Antibody Fv variants against ISDra2 transposase TnpA

The target was TnpA, the ISDra2 transposase of Deinococcus radiodurans: MTYVILPLEMKKGRGYVYQLEYHLIWCVKYRHQVLVGEVADGLKDILRDIAAQNGLEVITMEVMPDHVHLLLSATPQQAIPDFVKALKGASARRMFVAYPQLKEKLWGGNLWNPSYCILTVSENTRAQIQKYIESQHDKE

The starting Fv, numbered sequentially along each chain, was: VH: QVQLVQSGAEVKKPGASVKVSCKASGYTFTYYTMHWVRQAPGQGLEWMGRINPGDGIAKYAPRLQDRVTMTRDTSTSTVYMELSSLRSEDTAVYYCARGGNLGPKYWGQGTTVTVSS VL: DVVMTQSPLSLPVTLGQPASISCKSSQSLQLSDGSSVLNWFQQRPGQSPRRLIYWASSRDSGVPDRFSGSGSGTDFTLKISRVEAEDVGVYYCMQALEEPPTFGQGTRLEIK

A model of the two together, with the target as the first chain:
């Protein structure tokens, strides 16, 4: 049984290799259904721009009426709280300027719920990785 | 594809009113703000206002707010701009423009309104 | 209202040469994240305006990379690295920070 644990497409830095991908999710304040039409279009463009400015690669993005899904690739030097703050904070500021109508439902000036969900992404399950690591002792 | 088709040219006398239509197609009409911008002959662009076609709420430039009314008809995907108490300085090309990322993006062909005594 | 001032108002340029248009606002257009709420439009002869640049430096889709926007706060520049015949027209900056959005008076670019 051939067991491919490490992805073939890994990124490289000085003295290391990595694949760091995250599924990041966050919601509109109060779950209001405001991310439709031009607001959704604008948010997609704004988030791609913010990601580029912060050295993040957006692999996939879906904007739902009340929440956002991002599949991101980051470097080992990028801290999760920092890039989440950049994405959510800068987008909220830009969105209220670009779409003043948002204030009609979000008059408190907060576009996003303060929370977020983030998961790492891998081609292998936890069990597969554990079994691979444990088998290294068996070889020796 | 986004299309904005405006009503034809108009000639008016001072003191009259004009109502310009803008028919939208190629997108969900109620999801996008519609702007109106005018351009006097040989002059620059002036923003007149915007309307949210979903709820019909409009916002007008303060300089024009006592003379301009914007409305929409969701059944025909059409917005209207009415300018009253016309003056010779209201002679211009009037554009509707659908909103995008940070303001007007897709523009209609323009409607020439001429106000002459 | 925020006043937008463009210079020059008329810009004759030789084909293939660079062009530069200045836009100044009467107040800062900058947000806390450093982005500036400024658009650039092109209006070719006999046509409706077309957006080129938003957020001071972001090119709209389909806009050639010879167009670039720069600046922040109150001072902004549109550059064309190599002017082509199709670039003839009037260029407008527009602030969108405060309503009413306001345009510069325009810069007419011509081939000399």
């Amino acid at each position: 049984m051939t067991y491919v644990i490490l992805p073939l497409e890994m990124k490289k830095g000085r003295g290391y290799v990595y694949q760091l991908e995250y599924h990041l999710i966050w919601c509109v304040k109060y779950r209001h259904q405001v991310l439709v039409g031009e607001v959704a279009d604008g948010l997609k463009d704004i988030l791609r721009d913010i990601a580029a400015q912060n050295g993040l690669e957006v692999i996939t993005m879906e904007v739902m009426p009340d929440h956002v899904h991002l599949l991101l690739s980051a470097t080992p030097q990028q801290a999760i709280p920092d890039f989440v703050k950049a994405l959510k904070g800068a987008s909220a500021r830009r969105m209220f300027v670009a779409y003043p109508q948002l204030k009609e439902k979000l008059w408190g000036g907060n576009l996003w719920n303060p929370s977020y969900c983030i998961l790492t992404v891998s081609e292998n399950t936890r069990a597969q990785i554990q079994k691979y690591i444990e088998s290294q002792h068996d070889k020796e | 594809q986004v299309q904005l088709v405006q009503s034809g040219a108009e000639v008016k006398k001072p003191g009259a009113s004009v109502k310009v239509s803008c028919k939208a197609s190629g997108y969900t009409f109620t999801y996008y703000t519609m702007h109106w911008v005018r351009q006097a002959p040989g002059q620059g662009l002036e923003w007149m206002g915007r309307i949210n076609p979903g709820d019909g709420i409009a916002k007008y430039a303060p300089r024009l707010q006592d003379r301009v009314t914007m409305t929409r008809d969701t059944s025909t995907s059409t917005v209207y701009m009415e300018l009253s108490s016309l003056r010779s300085e209201d002679t211009a090309v009037y554009y509707c423009a659908r909103g995008g990322n940070l303001g007007p993006k897709y523009w209609g062909q323009g409607t020439t309104v001429t106000v002459s005594s | 209202d925020v006043v937008m001032t463009q210079s020059p108002l008329s810009l004759p340029v030789t084909l293939g040469q660079p062009a530069s248009i200045s836009c100044k606002s009467s107040q800062s257009l900058q947000l806390s994240d450093g982005s500036s709420v400024l658009n650039w439009f092109q209006q070719r002869p006999g046509q409706s305006p077309r957006r080129l640049i938003y957020w001071a430096s972001s090119r709209d889709s389909g806009v050639p990379d010879r167009f670039s926007g720069s600046g922040s706060g109150t001072d902004f520049t549109l550059k064309i690295s190599r002017v082509e015949a199709e670039d003839v027209g009037v260029y407008y900056c527009m602030q969108a920070l405060e309503e009413p959005p306001t345009f510069g008076q325009g810069t007419r670019l011509e081939i000399k």

All structures and outcomes here were computed from models of the binding interface, not measured.

The first candidate paired heavy-chain L102P with light-chain S58K and was predicted to bind about as well as the starting parent sequence. Proline rested against target A98 as leucine had. Where serine had only grazed target D49, lysine formed salt bridges with D45 and D49. Hydrogen bonds shifted elsewhere, and losses such as the one between heavy-chain Y32 and target D41 may have offset the gains. Neither change was kept.

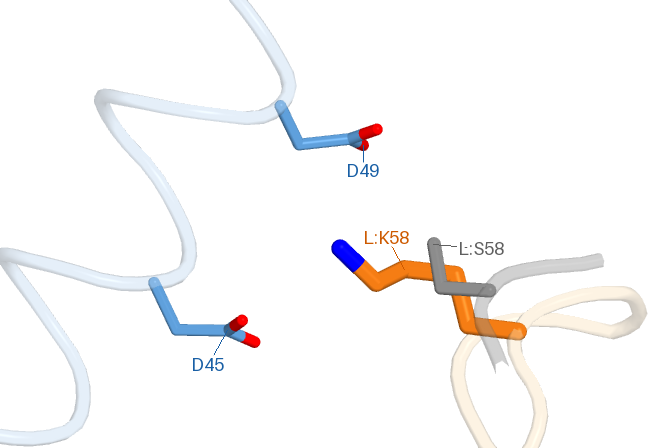
Light-chain S58K beside target D45 and D49, with the old side chain gray, the new one orange and target residues blue. Throughout, dashed lines are the polar contacts of just the one model drawn; the text follows the consensus of the predictions, so the two can differ.

Heavy-chain Y31G with light-chain S58K was expected to strengthen the complex greatly. Glycine gave up the tyrosine's packing against target V36 and G37 but kept the backbone hydrogen bond to E38. Light-chain K58 paired with the acidic target D45, which also gained a hydrogen bond from light-chain Y54. Neither change was tried alone, so the credit could not be divided. This became the parent sequence.

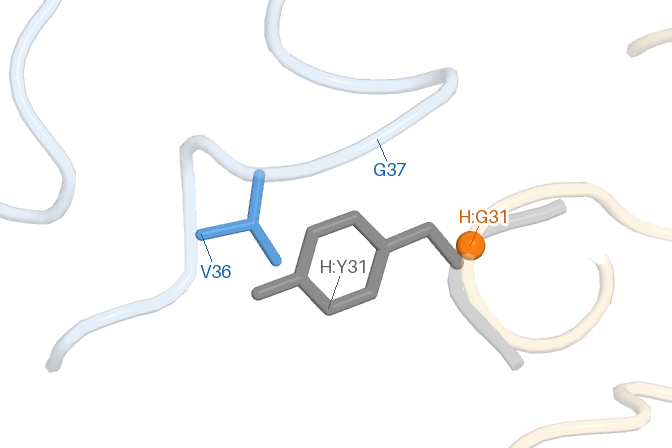
Heavy-chain Y31G beside target V36 and G37.

With light-chain L31W and W55V, predicted binding fell sharply. The leucine had lain against target R94 and V97, and the tryptophan against I46 and R94. The candidate could not be placed reliably, so crowding at one position and a gap at the other were only possible explanations. Both changes were dropped.

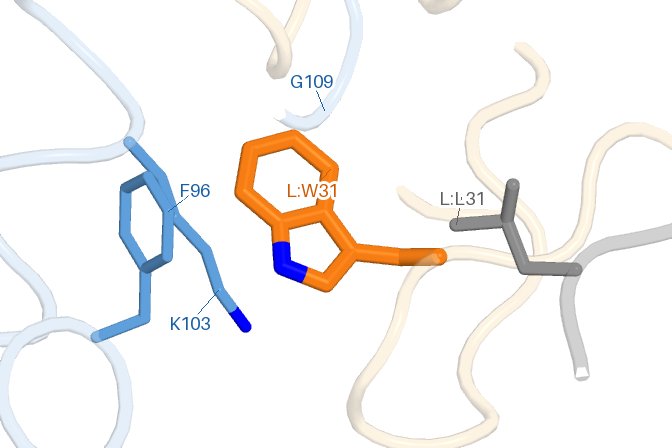
Light-chain L31W with target F96, K103 and G109, the old binder overlaid on the new pose.

For light-chain D33F, the prediction was much weaker binding than the parent sequence. Aspartate had touched target A90 and formed a salt bridge with R94, which an uncharged ring cannot do. That loss may have mattered, though no dependable pose emerged. Aspartate stayed.

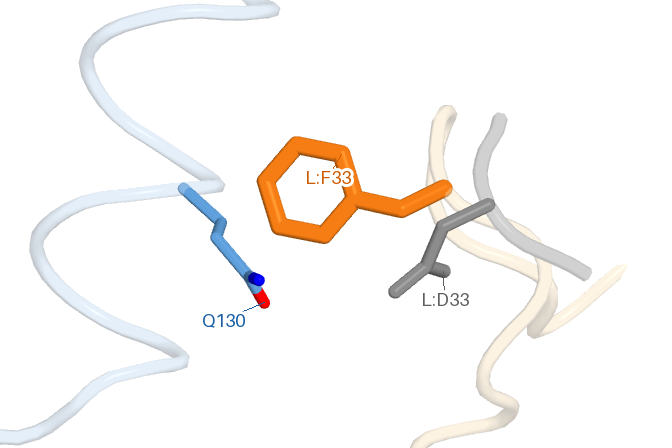
Light-chain D33F with target Q130, the old binder overlaid on the new pose.

The light-chain K58T candidate showed poorer predicted binding. Threonine hydrogen-bonded to target D49, but the salt bridge to D45 disappeared, as did the contacts of light-chain Y54 with that residue. New contacts with target R93 and R94 apparently did not compensate, and lysine was retained.

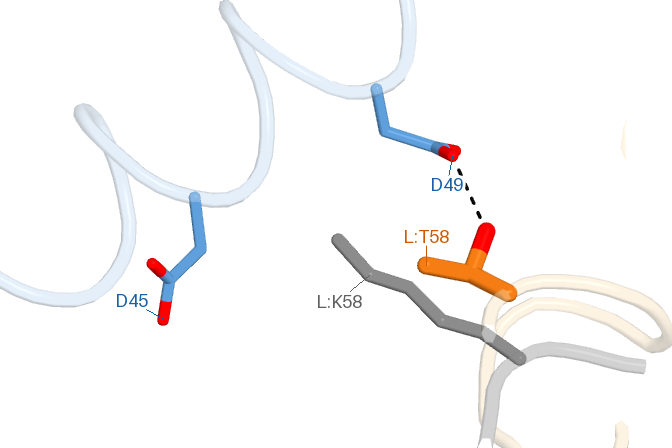
Light-chain K58T beside target D45 and D49.

Once heavy-chain I57N was made, the modelled interaction remained about as strong as in the parent sequence. Both side chains only brushed target E104, which probably explained why polarity mattered little here. The change was not carried forward.

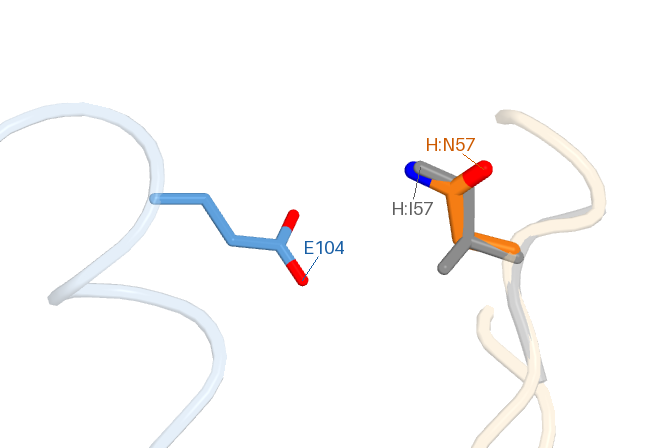
Heavy-chain I57N beside target E104.

Light-chain W55E was a large predicted regression from the parent sequence. It replaced the broad ring that had covered target I46 and R94 with a smaller, acidic side chain, and no trustworthy pose remained. The site seemed to need packing surface more than a countercharge for the arginine. Tryptophan stayed.

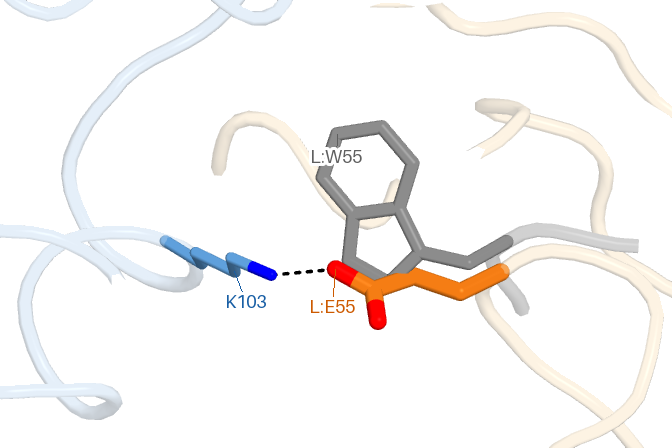
Light-chain W55E with target K103, the old binder overlaid on the new pose.

Heavy-chain Y32H with light-chain K58A was expected to weaken the complex severely. Tyrosine had packed along target G37, E38 and D41 and hydrogen-bonded to D41, while lysine had paired with D45. The new placement was uncertain, and either loss could have been responsible. The pair was discarded.

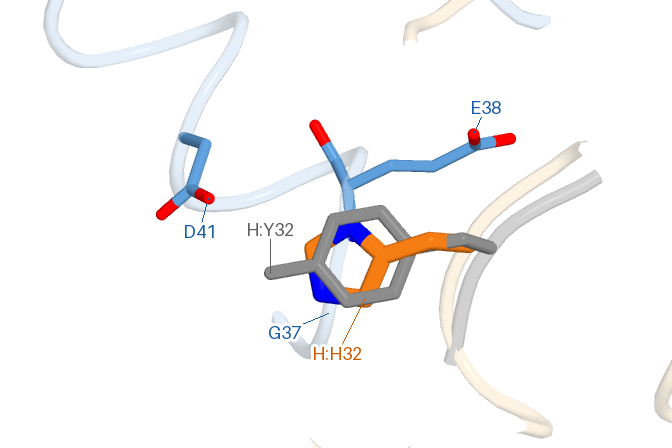
Heavy-chain Y32H beside target G37, E38 and D41.

With heavy-chain G100R and light-chain W55Y and K58R, computed binding dropped steeply. The light-chain changes conserved an aromatic ring and a positive charge, whereas the heavy-chain arginine added bulk where glycine had skimmed target E38, A98 and Y99. Without a reliable pose, no single cause could be assigned. None was kept.

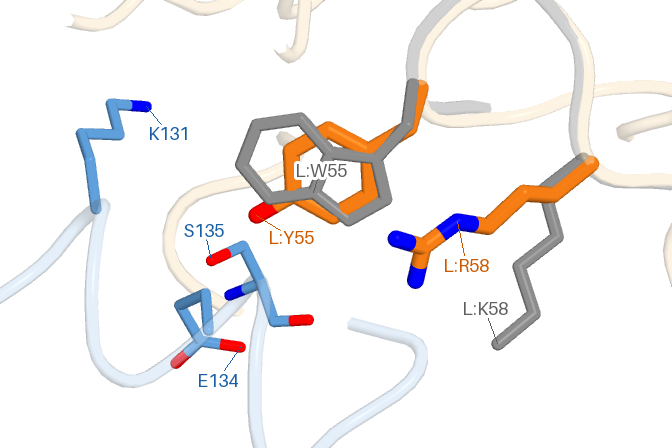
Light-chain W55Y and K58R with target K131, E134 and S135, the old binder overlaid on the new pose.

For heavy-chain T33Y and N101L, the prediction was far weaker binding. Tyrosine reached target Q101 but lost the threonine's side-chain hydrogen bond to E38. Leucine traded the asparagine's contacts with target A98 and P100 for packing against G42, D45, I46 and Y99. The lost hydrogen bonds may have outweighed the added packing, and the parent sequence stood.

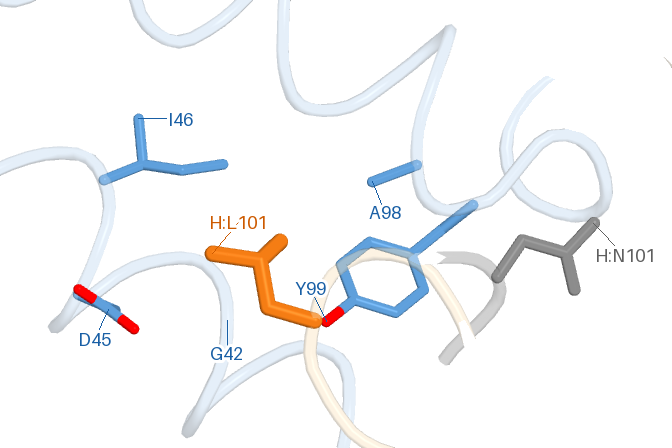
Heavy-chain N101L with target G42, D45, I46, A98 and Y99, the old binder overlaid on the new pose.

The heavy-chain N101I candidate showed better predicted binding. In place of a backbone hydrogen bond to target A98, isoleucine settled against I46, A98 and Y99, and heavy-chain L102 gained contact with target V97. A branched hydrocarbon plausibly suited this largely nonpolar patch. The change entered the parent sequence.

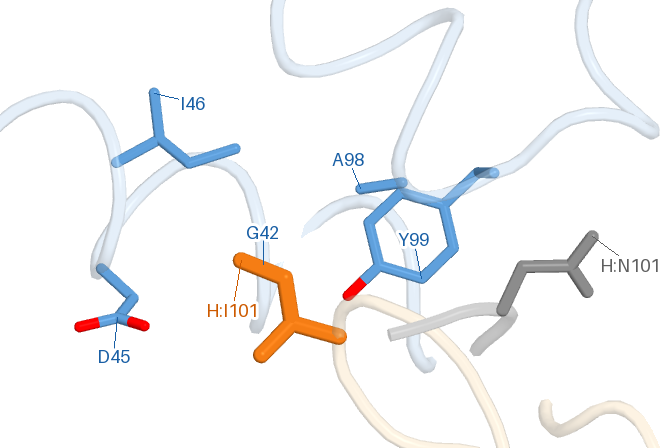
Heavy-chain N101I with target G42, D45, I46, A98 and Y99, the old binder overlaid on the new pose.

Once heavy-chain N52F and I101N were made, the modelled interaction was undermined. Position 52 went from no steady contact to glancing ones with target E38 and Q101. The restored asparagine exchanged nonpolar packing for contact with target D45 and a backbone hydrogen bond to Y99. Heavy-chain L102 also lost target V97, and light-chain K58 lost a salt bridge to target D49. These losses probably contributed, and the candidate was set aside.

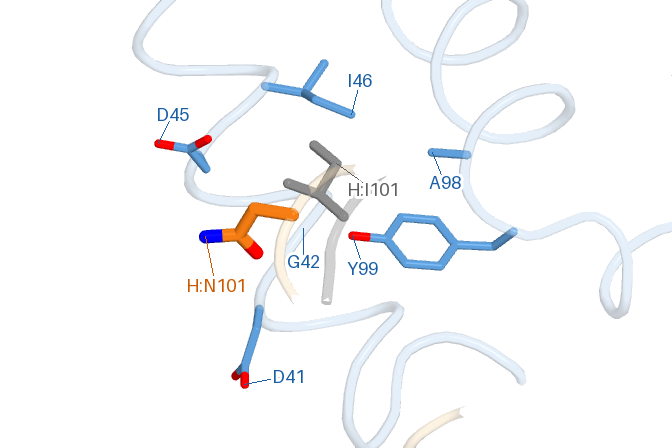
Heavy-chain I101N beside target D41, G42, D45, I46, A98 and Y99.

Light-chain L31Y was predicted to be a major step back from the parent sequence. Leucine had fitted against target R94 and V97, while tyrosine yielded no credible pose. As with the earlier tryptophan, the ring may have been too bulky. Leucine stayed.

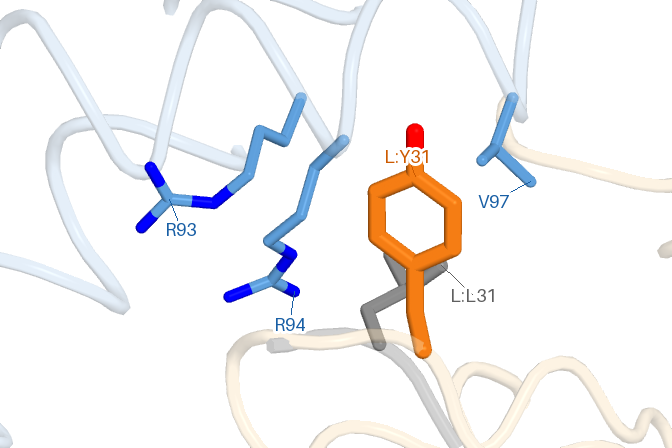
Light-chain L31Y beside target R93, R94 and V97.

Light-chain V37M was expected to weaken the complex. Methionine still met target V97, as valine had, but heavy-chain I101 lost target A98 and heavy-chain L102 lost both V97 and A98. The longer side chain may have held that loop away from the helix, and it was not kept.

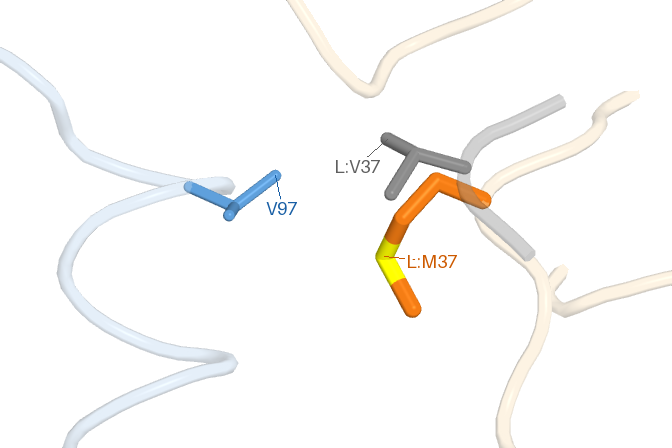
Light-chain V37M beside target V97.

With heavy-chain N52F and I101N plus light-chain V37A, predicted binding went up. Heavy-chain F52 only grazed target E38, and heavy-chain N101 hydrogen-bonded to target D45 while touching I46. Alanine scarcely reached target V97, onto which light-chain W55 shifted from target I46. The same heavy-chain pair had fared worse without V37A, so alanine made the difference in this background, perhaps by leaving room for the tryptophan. All three changes entered the parent sequence.

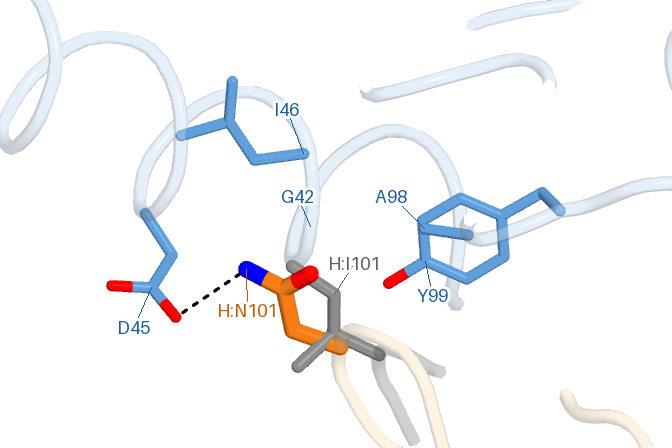
Heavy-chain I101N beside target G42, D45, I46, A98 and Y99.

For heavy-chain Y32H and L102N, the prediction was greatly weakened binding. Histidine kept contact with target E38 but lost G37 and the hydrogen bond to D41. Asparagine hardly met target A98, where leucine had packed, and light-chain D33 lost its salt bridge to target R94. New contacts around target P100 to E104 seemed insufficient to compensate, and both changes were dropped.

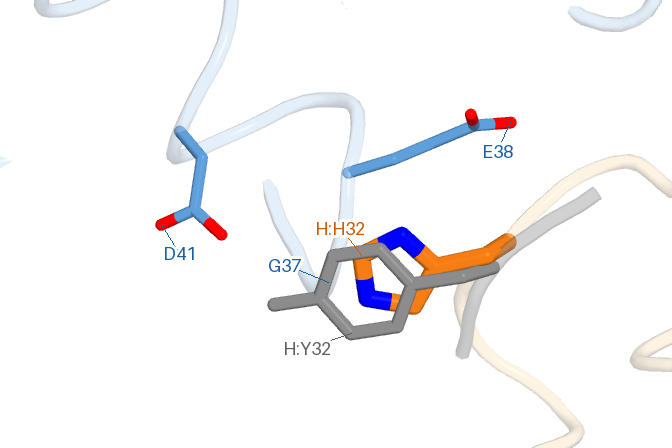
Heavy-chain Y32H beside target G37, E38 and D41.

The candidate with heavy-chain G31N and F52K showed much poorer predicted binding. Asparagine added contact with target G37, and lysine touched Q101 and formed a salt bridge with E104. However, heavy-chain D55 came near the like-charged target E104, heavy-chain N101 left target D45 and I46 for A98 and P100, and light-chain W55 lost target V97. This rearrangement may have cost more than the new contacts supplied. Neither change was kept.

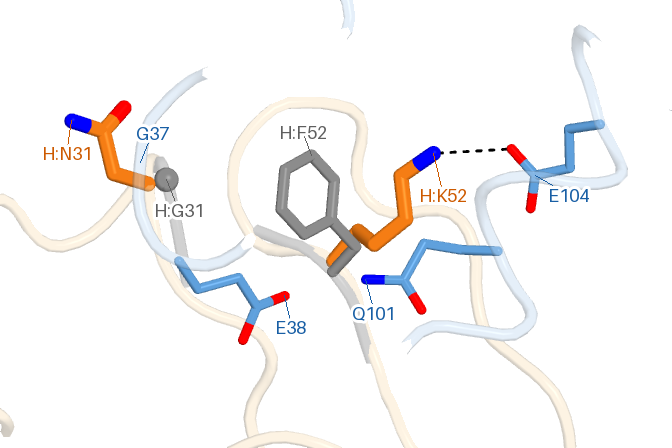
Heavy-chain G31N and F52K beside target G37, E38, Q101 and E104.

The best design, predicted to bind far better than the start, carried heavy-chain Y31G and N52F and light-chain V37A and S58K: VH: QVQLVQSGAEVKKPGASVKVSCKASGYTFTGYTMHWVRQAPGQGLEWMGRIFPGDGIAKYAPRLQDRVTMTRDTSTSTVYMELSSLRSEDTAVYYCARGGNLGPKYWGQGTTVTVSS VL: DVVMTQSPLSLPVTLGQPASISCKSSQSLQLSDGSSALNWFQQRPGQSPRRLIYWASKRDSGVPDRFSGSGSGTDFTLKISRVEAEDVGVYYCMQALEEPPTFGQGTRLEIK

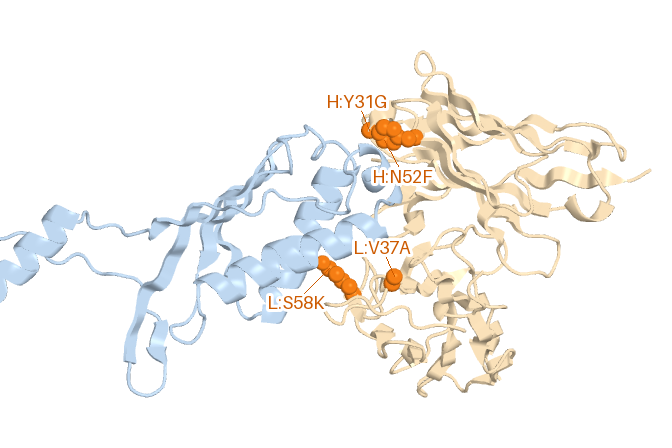
The final complex, with the target pale blue, the binder pale orange and side chains that differ from the start as orange spheres.

The predictions favored polar partners for the target's acidic helix: heavy-chain T33 and the G31 backbone for target E38, heavy-chain Y32 for target D41, and light-chain Y54 and a positive K58 for target D45. Along the target helix from A90 to A98, they favored an acidic light-chain D33 opposite target R94, with packing from an aliphatic light-chain L31, a large aromatic light-chain W55, light-chain L97 and heavy-chain L102.

Heavy-chain position 101 depended on its surroundings: isoleucine was favored alongside light-chain V37, while the best design combined asparagine with heavy-chain F52 and a small light-chain A37. On the light chain, the predictions argued against aromatic rings at 31 and 33, a longer side chain at 37, replacing W55 and removing the charge at 58. Combinations that replaced heavy-chain Y32 or T33 also fared poorly, even when they added contacts elsewhere.